# Nanobody mutants at the helical face of an anti-sigma factor antagonist

A lysine reaches out from a helix of the target, a Streptomyces anti-sigma factor antagonist, and hydrogen-bonds to the backbone of the nanobody's CDR3 loop. Beside it lies a hydrophobic patch with a polar rim. All structures here are computed, and every statement about binding is a prediction from a modeled interface, not a measurement.

Target sequence: MHPEFHIRHHDERDWTVIEIRGEVDVHTVPRIREDLGKKIQAGRHRLIVDLTDTTFMDSTGLGLLVSVHKRIRARAGALRLVIVNPDIRQIFTITSLDQIFPIYGSTQAALA

Starting nanobody: EVQLVESGGGLVQPGGSLRLSCAASGFTISDAVMSWVRQAPGKGLEWIGRILPSGSTDYNPSLKSLVTISRDNSKNTLYLQMNSLRAEDTATYYCARAPDFDGYDLDTGDGLILYWGQGTTVTVSS

Predicted starting complex, target first:
């Protein structure tokens, strides 16, 4: 369905950075959930979800991020977002999810 | 049940002012983050601003000098004051209640519901 969809990850200091390219919706969320769930289960509780190359996000994607946030908070961890696309950023503003997630304009800013 | 009813729209001349109202029922507006959003014909949604339970407000920087959000808790009513209106402000204006994230259930989607009114239309004549 989304041939341009990719998940990549790497570690930076004590953060695990997860880069998501493409659309975040009902079709792709299961793969993202599985990947993030494995990181959390493996003890990675400081996550940066980098949405720089994310082109679309719907309520399924937002629900996933809220669920991950709850899991990480239960483990005294931290979840940070990188969002550059103003259309994606507006979704978080409209829903007021920017009151819950720290949002940064770059991975470098999110690491500081 | 949660209901939001916007009113106060209509035809207004450029440079004019207008106050929109949003009557809320089924919840107490001072307990929620309340927002105004608009949609111009053929365009996407544009966030105008919000008011927090504390009473603090936050605005879209491009609109900040033109709009003011307030509420009257005794009437359970949210307001949007708009000044110096321009043709580009022609849109349908909606009030919205932010989701309750503490109750979110991933399996059902409960707790991520954004409640919207039916909207009120503002036309600014050119």
């Amino acid at each position: 369905m989304h041939p341009e969809f990719h998940i990549r990850h790497h570690d930076e200091r004590d953060w695990t950075v997860i880069e998501i390219r493409g659309e975040v919706d009902v079709h792709t969320v299961p793969r993202i959930r599985e990947d993030l769930g494995k990181k959390i289960q493996a003890g990675r509780h400081r996550l940066i979800v980098d949405l720089t190359d994310t082109t679309f996000m719907d309520s399924t994607g937002l629900g996933l991020l809220v669920s991950v946030h709850k899991r990480i908070r239960a483990r005294a961890g931290a979840l940070r977002l990188v969002i550059v696309n103003p259309d994606i950023r507006q979704i978080f503003t409209i829903t007021s999810l920017d009151q819950i997630f720290p949002i940064y304009g770059s991975t470098q800013a999110a690491l500081a | 049940e949660v209901q939001l009813v916007e009113s106060g729209g209509g035809l207004v001349q450029p440079g004019g002012s207008l106050r929109l109202s949003c009557a809320a029922s089924g919840f107490t507006i001072s307990d929620a983050v309340m927002s105004w959003v608009r949609q111009a014909p053929g365009k996407g949604l544009e966030w105008i601003g919000r008011i927090l339970p504390s009473g603090s407000t936050d605005y879209n920087p491009s609109l900040k000098s033109l709009v003011t959000i307030s509420r009257d808790n005794s009437k359970n009513t949210l307001y949007l004051q708009m000044n110096s209106l321009r043709a580009e402000d022609t849109a349908t204006y909606y009030c919205a209640r932010a989701p309750d994230f503490d109750g979110y259930d991933l399996d059902t989607g409960d707790g991520l519901i954004l409640y919207w009114g039916q909207g009120t239309t503002v036309t600014v004549s050119s």

Numbering is sequential along each chain and follows no antibody scheme. Each mutant is made from, and compared with, the best nanobody so far, called the incumbent.

## CDR2 and the polar rim

The first mutation is leucine 52 to asparagine, in CDR2, where the leucine only grazes target Gln99. It is predicted to strengthen binding greatly, and the mutant becomes the incumbent. Asn52 hydrogen-bonds to target Gln99, so an amide probably suits this polar neighbor better than a hydrocarbon does. Elsewhere, binder Leu112 gains contacts with target Ser59 and Val66, while binder Arg50 loses a hydrogen bond to the backbone of target Thr93.

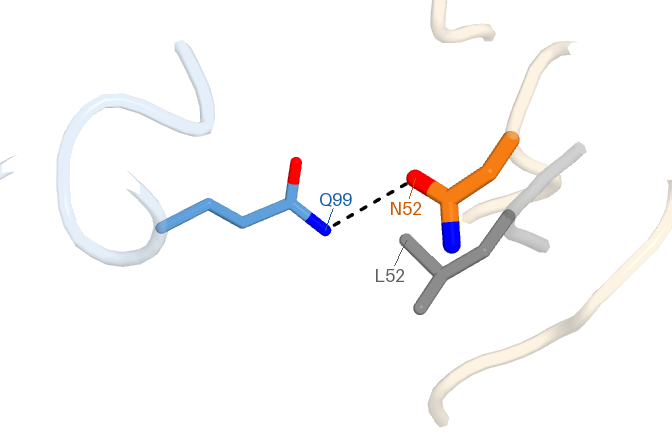
Leucine 52 to asparagine beside target Gln99, with the old side chain in gray, the new one in orange and the target residue in blue. These views use one predicted model apiece and draw its polar contacts as dashes; the text follows the consensus of the predictions, so the two can differ.

## The hydrophobic patch and its border

In CDR3, leucine 112 to tyrosine replaces a residue that rests against target Leu62, Val66 and Leu97 and shares a backbone hydrogen bond with target Ser59. Binding is predicted to weaken sharply. The model finds no reliable pose, so there are no new contacts to read; the larger, hydroxyl-tipped ring may not fit the patch.

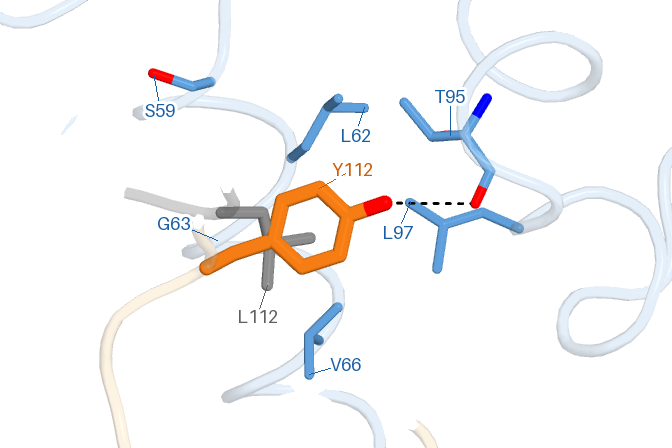
Leucine 112 to tyrosine among target Ser59, Leu62, Val66 and Leu97.

The next mutant pairs leucine 112 to histidine, on the same patch, with arginine 50 to tyrosine. In CDR2, Arg50 forms a salt bridge with target Asp98, hydrogen-bonds to target Ser96 and lies against target Gln99. The pair is predicted to weaken binding greatly, and no dependable complex emerges. Lost charge at the rim and added polarity on the patch could each contribute.

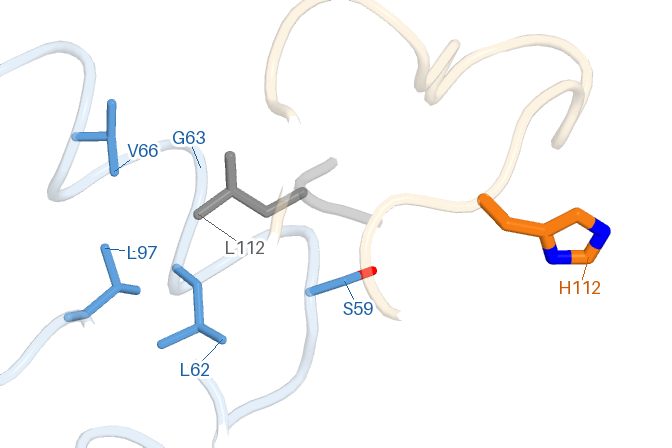
Leucine 112 to histidine, laid onto the earlier pose, with target Leu62, Val66 and Leu97.

Arginine 50 to tyrosine now comes with proline 99 to glycine, changing both the partner of target Asp98 and a CDR3 residue that touches target Thr95. Predicted binding is far weaker, and the nanobody cannot be placed with confidence. Tyrosine cannot make the salt bridge, and glycine may loosen the loop, but their effects are not separated.

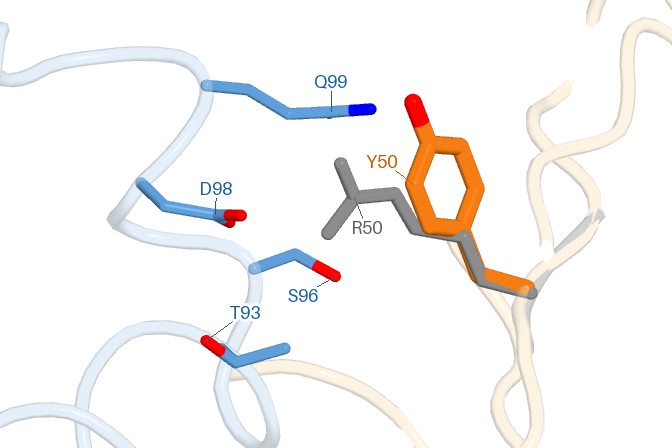
Arginine 50 to tyrosine, laid onto the earlier pose, near target Ser96, Asp98 and Gln99.

## CDR3 along the helix

Leucine 106 to aspartate alters a CDR3 side chain that leans on target Ser67. This mutation is predicted to strengthen binding and joins Asn52 in the incumbent. Asp106 keeps the serine contact and adds a salt bridge with target Arg33. The gain likely comes from pairing with a positive charge that leucine cannot use.

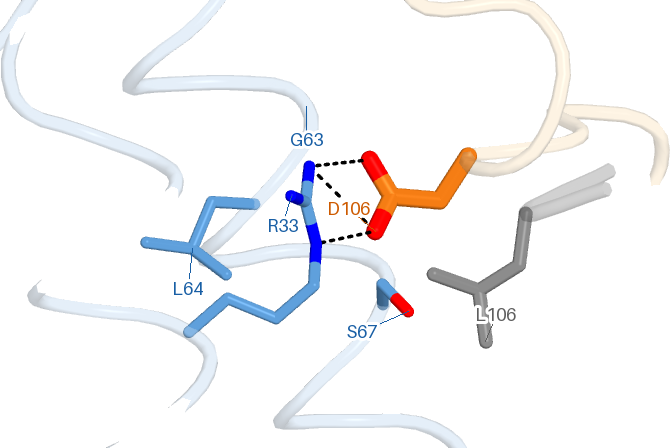
Leucine 106 to aspartate, with target Arg33 and Ser67.

Tyrosine 104 to glycine and glycine 111 to histidine are made together. Tyr104 covers target Gly63 and Val66 and hydrogen-bonds through its backbone to target Lys70, while Gly111 just brushes target Ser59 and Thr60. A large weakening of binding is predicted. Neither new residue holds a steady contact, binder residues 101 and 102 lose their bonds to target Lys70, and the Asp106 salt bridge breaks. Binder Asp107 and Thr108 meet target Arg33 instead, which suggests a rearranged loop.

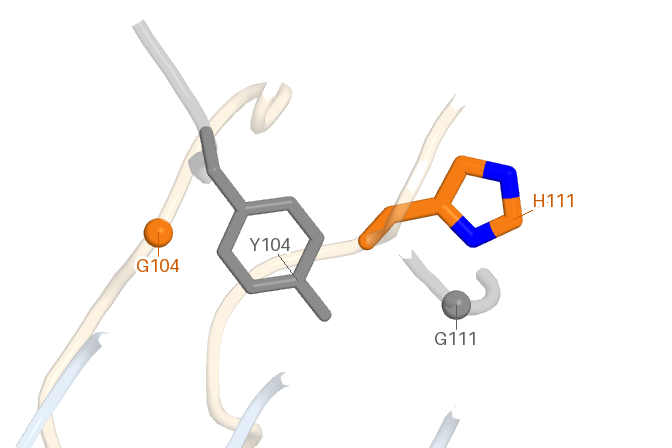
Tyrosine 104 to glycine and glycine 111 to histidine, with the old binder laid onto the new pose and no target residue close enough to draw.

## CDR1 at the rim

Valine 33 to methionine lengthens a CDR1 side chain that lightly touches target Ser96 and Gln99. It is predicted to weaken binding. Met33 settles against target Ser96 and binder Arg50 regains its bond to target Thr93, but binder Asn52 loses its bond to target Gln99. The longer side chain may disturb that neighboring pair.

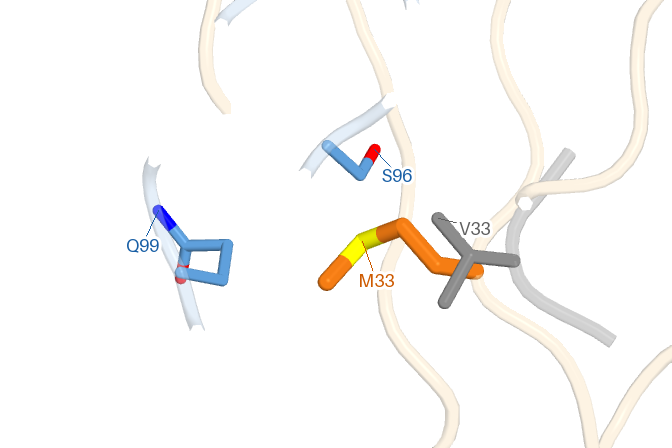
Valine 33 to methionine beside target Ser96 and Gln99.

## CDR3 across the patch

Phenylalanine 101 to aspartate is combined with leucine 114 to tyrosine. Phe101 sits on target Leu97 and Ile100, its backbone bonded to target Lys70, and Leu114 skims target Ile94 and Thr95. The combination is predicted to weaken binding severely. No trustworthy pose results. A carboxylate against hydrophobic residues is a plausible cause, though the tyrosine may share the blame.

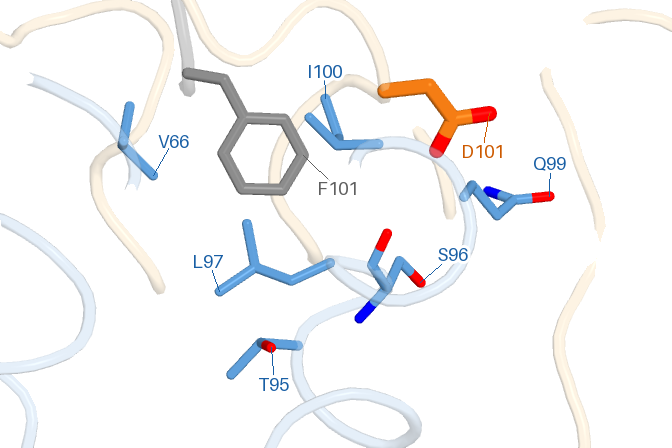
Phenylalanine 101 to aspartate, laid onto the earlier pose, near target Val66, Leu97 and Ile100.

Tyrosine 104 to asparagine and leucine 112 to valine shrink two side chains that both touch target Val66. Binding is again predicted to be much weaker. Both positions keep their backbone hydrogen bonds, but Asn104 no longer covers the helix, and Val112 retains only target Leu62 from the patch. Binder Asp106 also loses its contacts. Backbone bonds alone seem unable to make up for the missing nonpolar surface.

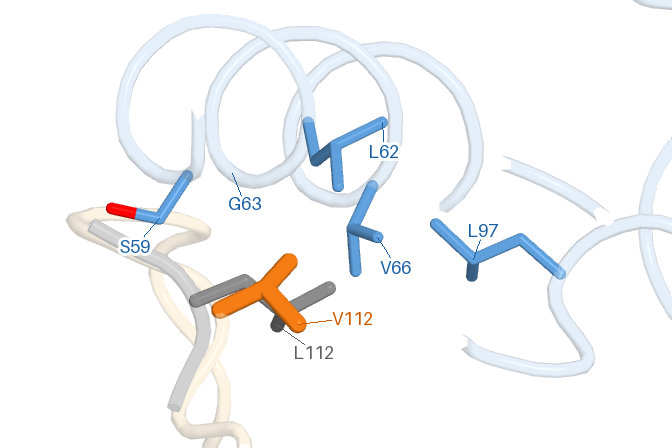
Leucine 112 to valine, with target Ser59, Leu62, Val66 and Leu97.

Leucine 114 to lysine puts a charge where the leucine makes glancing contact with target Ile94 and Thr95. This single mutation is predicted to weaken binding greatly. Lys114 finds no steady partner, binder Pro99 leaves target Thr95, binder Tyr104 leaves target Gly63, and the Asp106 salt bridge is lost. Despite its slight contact, the leucine may help hold CDR3 in shape.

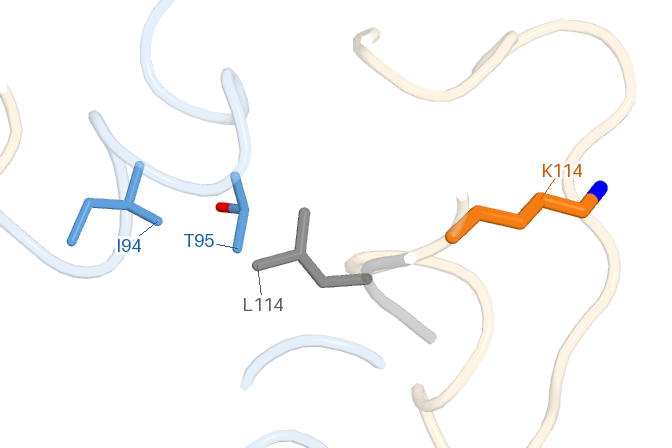
Leucine 114 to lysine beside target Ile94 and Thr95.

Aspartate 106 to leucine, at the salt bridge with target Arg33, accompanies leucine 112 to histidine, over target Leu62, Val66 and Leu97. The prediction is for far weaker binding. His112 makes no lasting contact, while Leu106 shifts onto target Val66 and binder Ile113 onto target Leu62. Both mutations probably cost something, since one undoes an earlier gain and the other removes leucine from the patch.

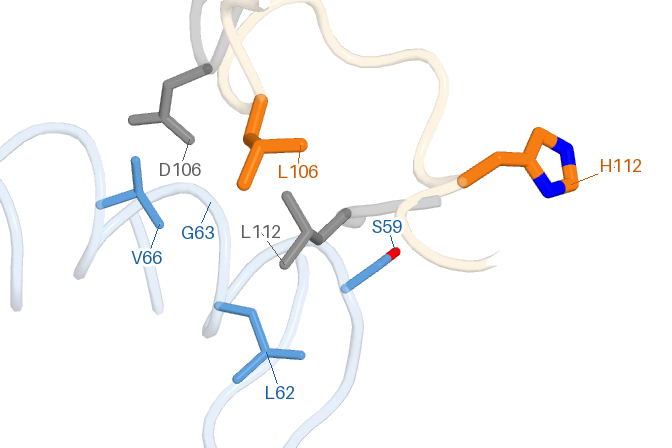
Aspartate 106 to leucine and leucine 112 to histidine, with the old binder laid onto the new pose, near target Ser59, Leu62 and Val66.

Phenylalanine 101 to isoleucine is paired with glycine 103 to aspartate. The ring contacts target Leu97 and Ile100, and the glycine scarcely reaches target Lys70. Together they are predicted to strengthen binding, and both enter the incumbent. Ile101 fits against target Val66 and Ile100 and keeps the backbone bond to target Lys70, which Asp103 still only grazes. New hydrogen bonds link binder Arg50 to target Gln99 and binder Asp106 to target Ser67, perhaps reflecting a better-seated loop.

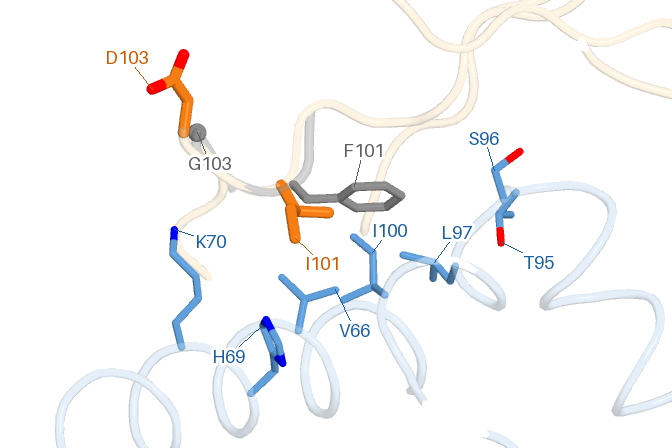
Phenylalanine 101 to isoleucine and glycine 103 to aspartate, with target Val66, Lys70, Leu97 and Ile100.

Isoleucine 101 to phenylalanine restores the ring at the contact with target Val66 and Ile100, leaving binder Asp103 in place. The reversal is predicted to weaken binding, so isoleucine has a benefit of its own here. Phe101 touches the same residues, but binder Arg50, Asp102 and Leu112 lose hydrogen bonds to target Gln99, Lys70 and Ser59, respectively. The smaller, branched side chain may let its neighbors sit closer.

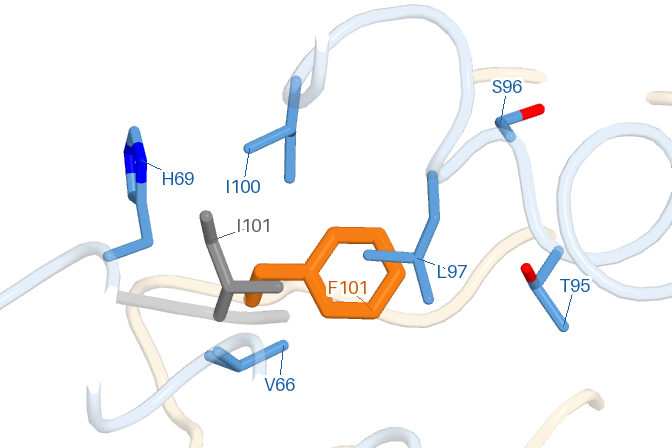
Isoleucine 101 to phenylalanine near target Val66, Leu97 and Ile100.

## Hydrogen bonds around the patch

Asparagine 52 to proline and proline 99 to glutamate change the residues that meet target Gln99 and Thr95, respectively. Weaker binding is predicted. Neither replacement engages the target steadily, and the Asp106 salt bridge disappears, although binder Ala98 takes over the contact with target Thr95. Proline lacks asparagine's side-chain amide, which may explain part of the loss.

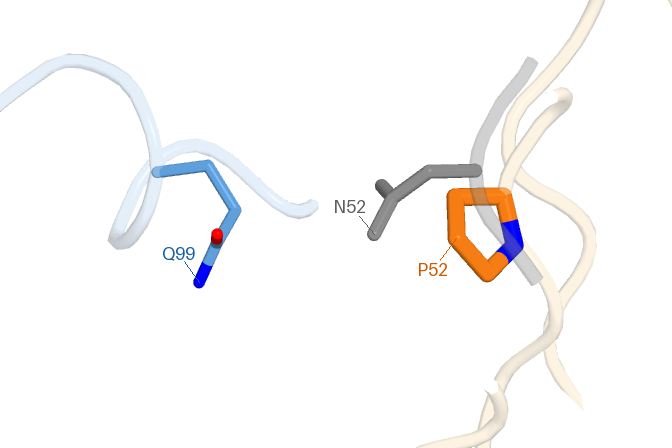
Asparagine 52 to proline beside target Gln99.

Aspartate 102 to glutamine comes with tyrosine 104 to aspartate. Both old residues offer their backbones to target Lys70, and the tyrosine also lies over target Gly63 and Val66. These mutations are predicted to weaken binding by a wide margin. Both positions disengage, binder Asp106 loses its polar bonds, and binder Thr108 and Leu112 move against target Gly63. Removal of the ring is a likely factor, though it is not isolated.

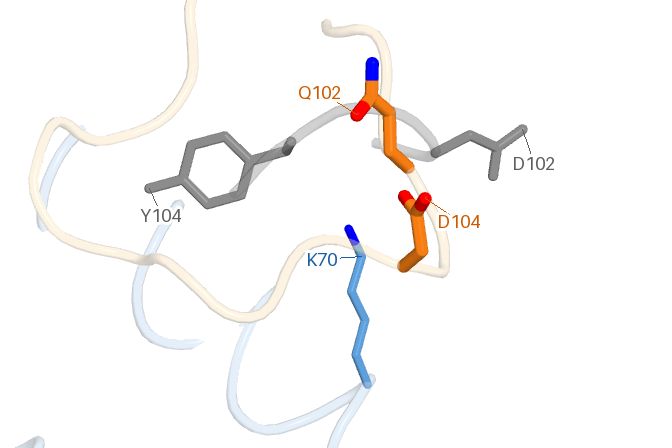
Tyrosine 104 to aspartate and aspartate 102 to glutamine, with the old binder laid onto the new pose, near target Lys70.

Valine 33 to asparagine brings a polar group to CDR1's faint contact with target Ser96 and Gln99. Binding is predicted to weaken. Asn33 rests on target Ser96, while binder Arg50 and Asn52 both lose hydrogen bonds to target Gln99. Methionine also costs the Asn52 bond, so the trouble may be disturbance of these neighbors, whatever the polarity.

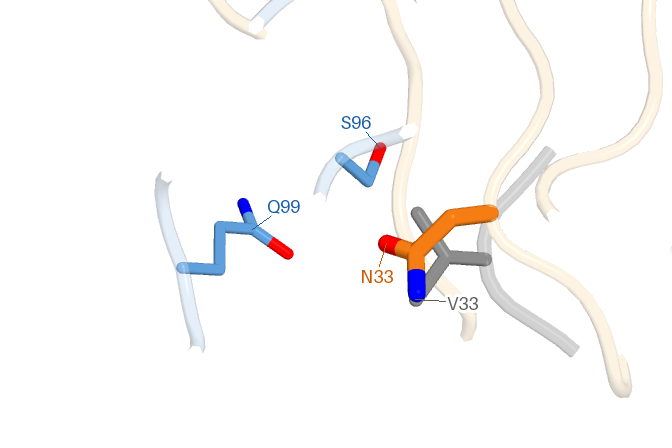
Valine 33 to asparagine beside target Ser96 and Gln99.

Arginine 50 to lysine keeps the positive charge on the residue that pairs with target Asp98 and hydrogen-bonds to target Gln99. The swap is predicted to weaken binding greatly. Lys50 makes no salt bridge and only brushes target Ser96 and Gln99, and binder Leu112 loses target Leu97. Charge alone appears insufficient without arginine's reach and its broad, hydrogen-bonding guanidinium group.

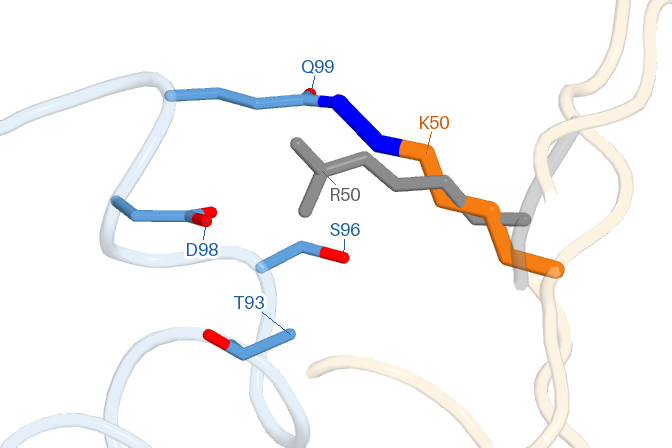
Arginine 50 to lysine, with target Ser96, Asp98 and Gln99.

## The whole interface

The best design carries leucine 52 to asparagine, phenylalanine 101 to isoleucine, glycine 103 to aspartate and leucine 106 to aspartate. It is predicted to bind far more strongly than the start, and its interface is modeled with confidence.

Final nanobody: EVQLVESGGGLVQPGGSLRLSCAASGFTISDAVMSWVRQAPGKGLEWIGRINPSGSTDYNPSLKSLVTISRDNSKNTLYLQMNSLRAEDTATYYCARAPDIDDYDDDTGDGLILYWGQGTTVTVSS

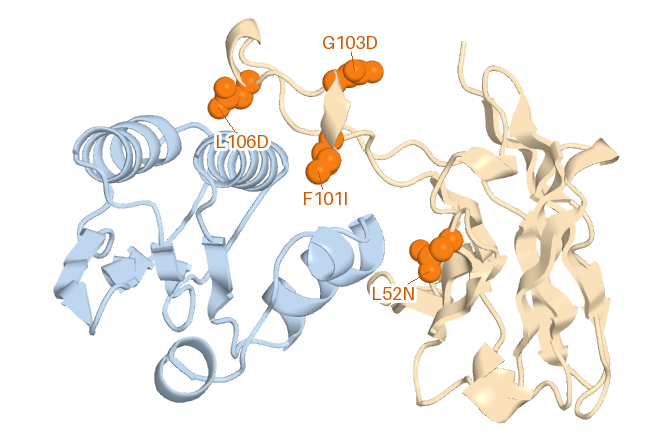
The final complex, with the target in pale blue, the binder in pale orange and the side chains that differ from the start as orange spheres.

The predictions favor a binder with well-fitted nonpolar side chains at the center: Leu112 on target Leu62, Val66 and Leu97, and Ile101 on target Val66 and Ile100. Binder Tyr104 over the helix also appears valuable, though it is only ever changed alongside another residue. Framework Val37, Leu45 and Trp47 surround target Ile94 but are untested.

At the rim, the predictions favor specific polar partners: binder Arg50 for target Asp98, binder Asn52 for target Gln99, binder Asp106 for target Arg33, and the CDR3 backbone for target Lys70. Binder Asp103 has no demonstrated benefit of its own. In the binder, they argue against lysine at 50 or 114, tyrosine at 112, methionine or asparagine at 33, and combinations that put polar residues on the patch or leave it uncovered.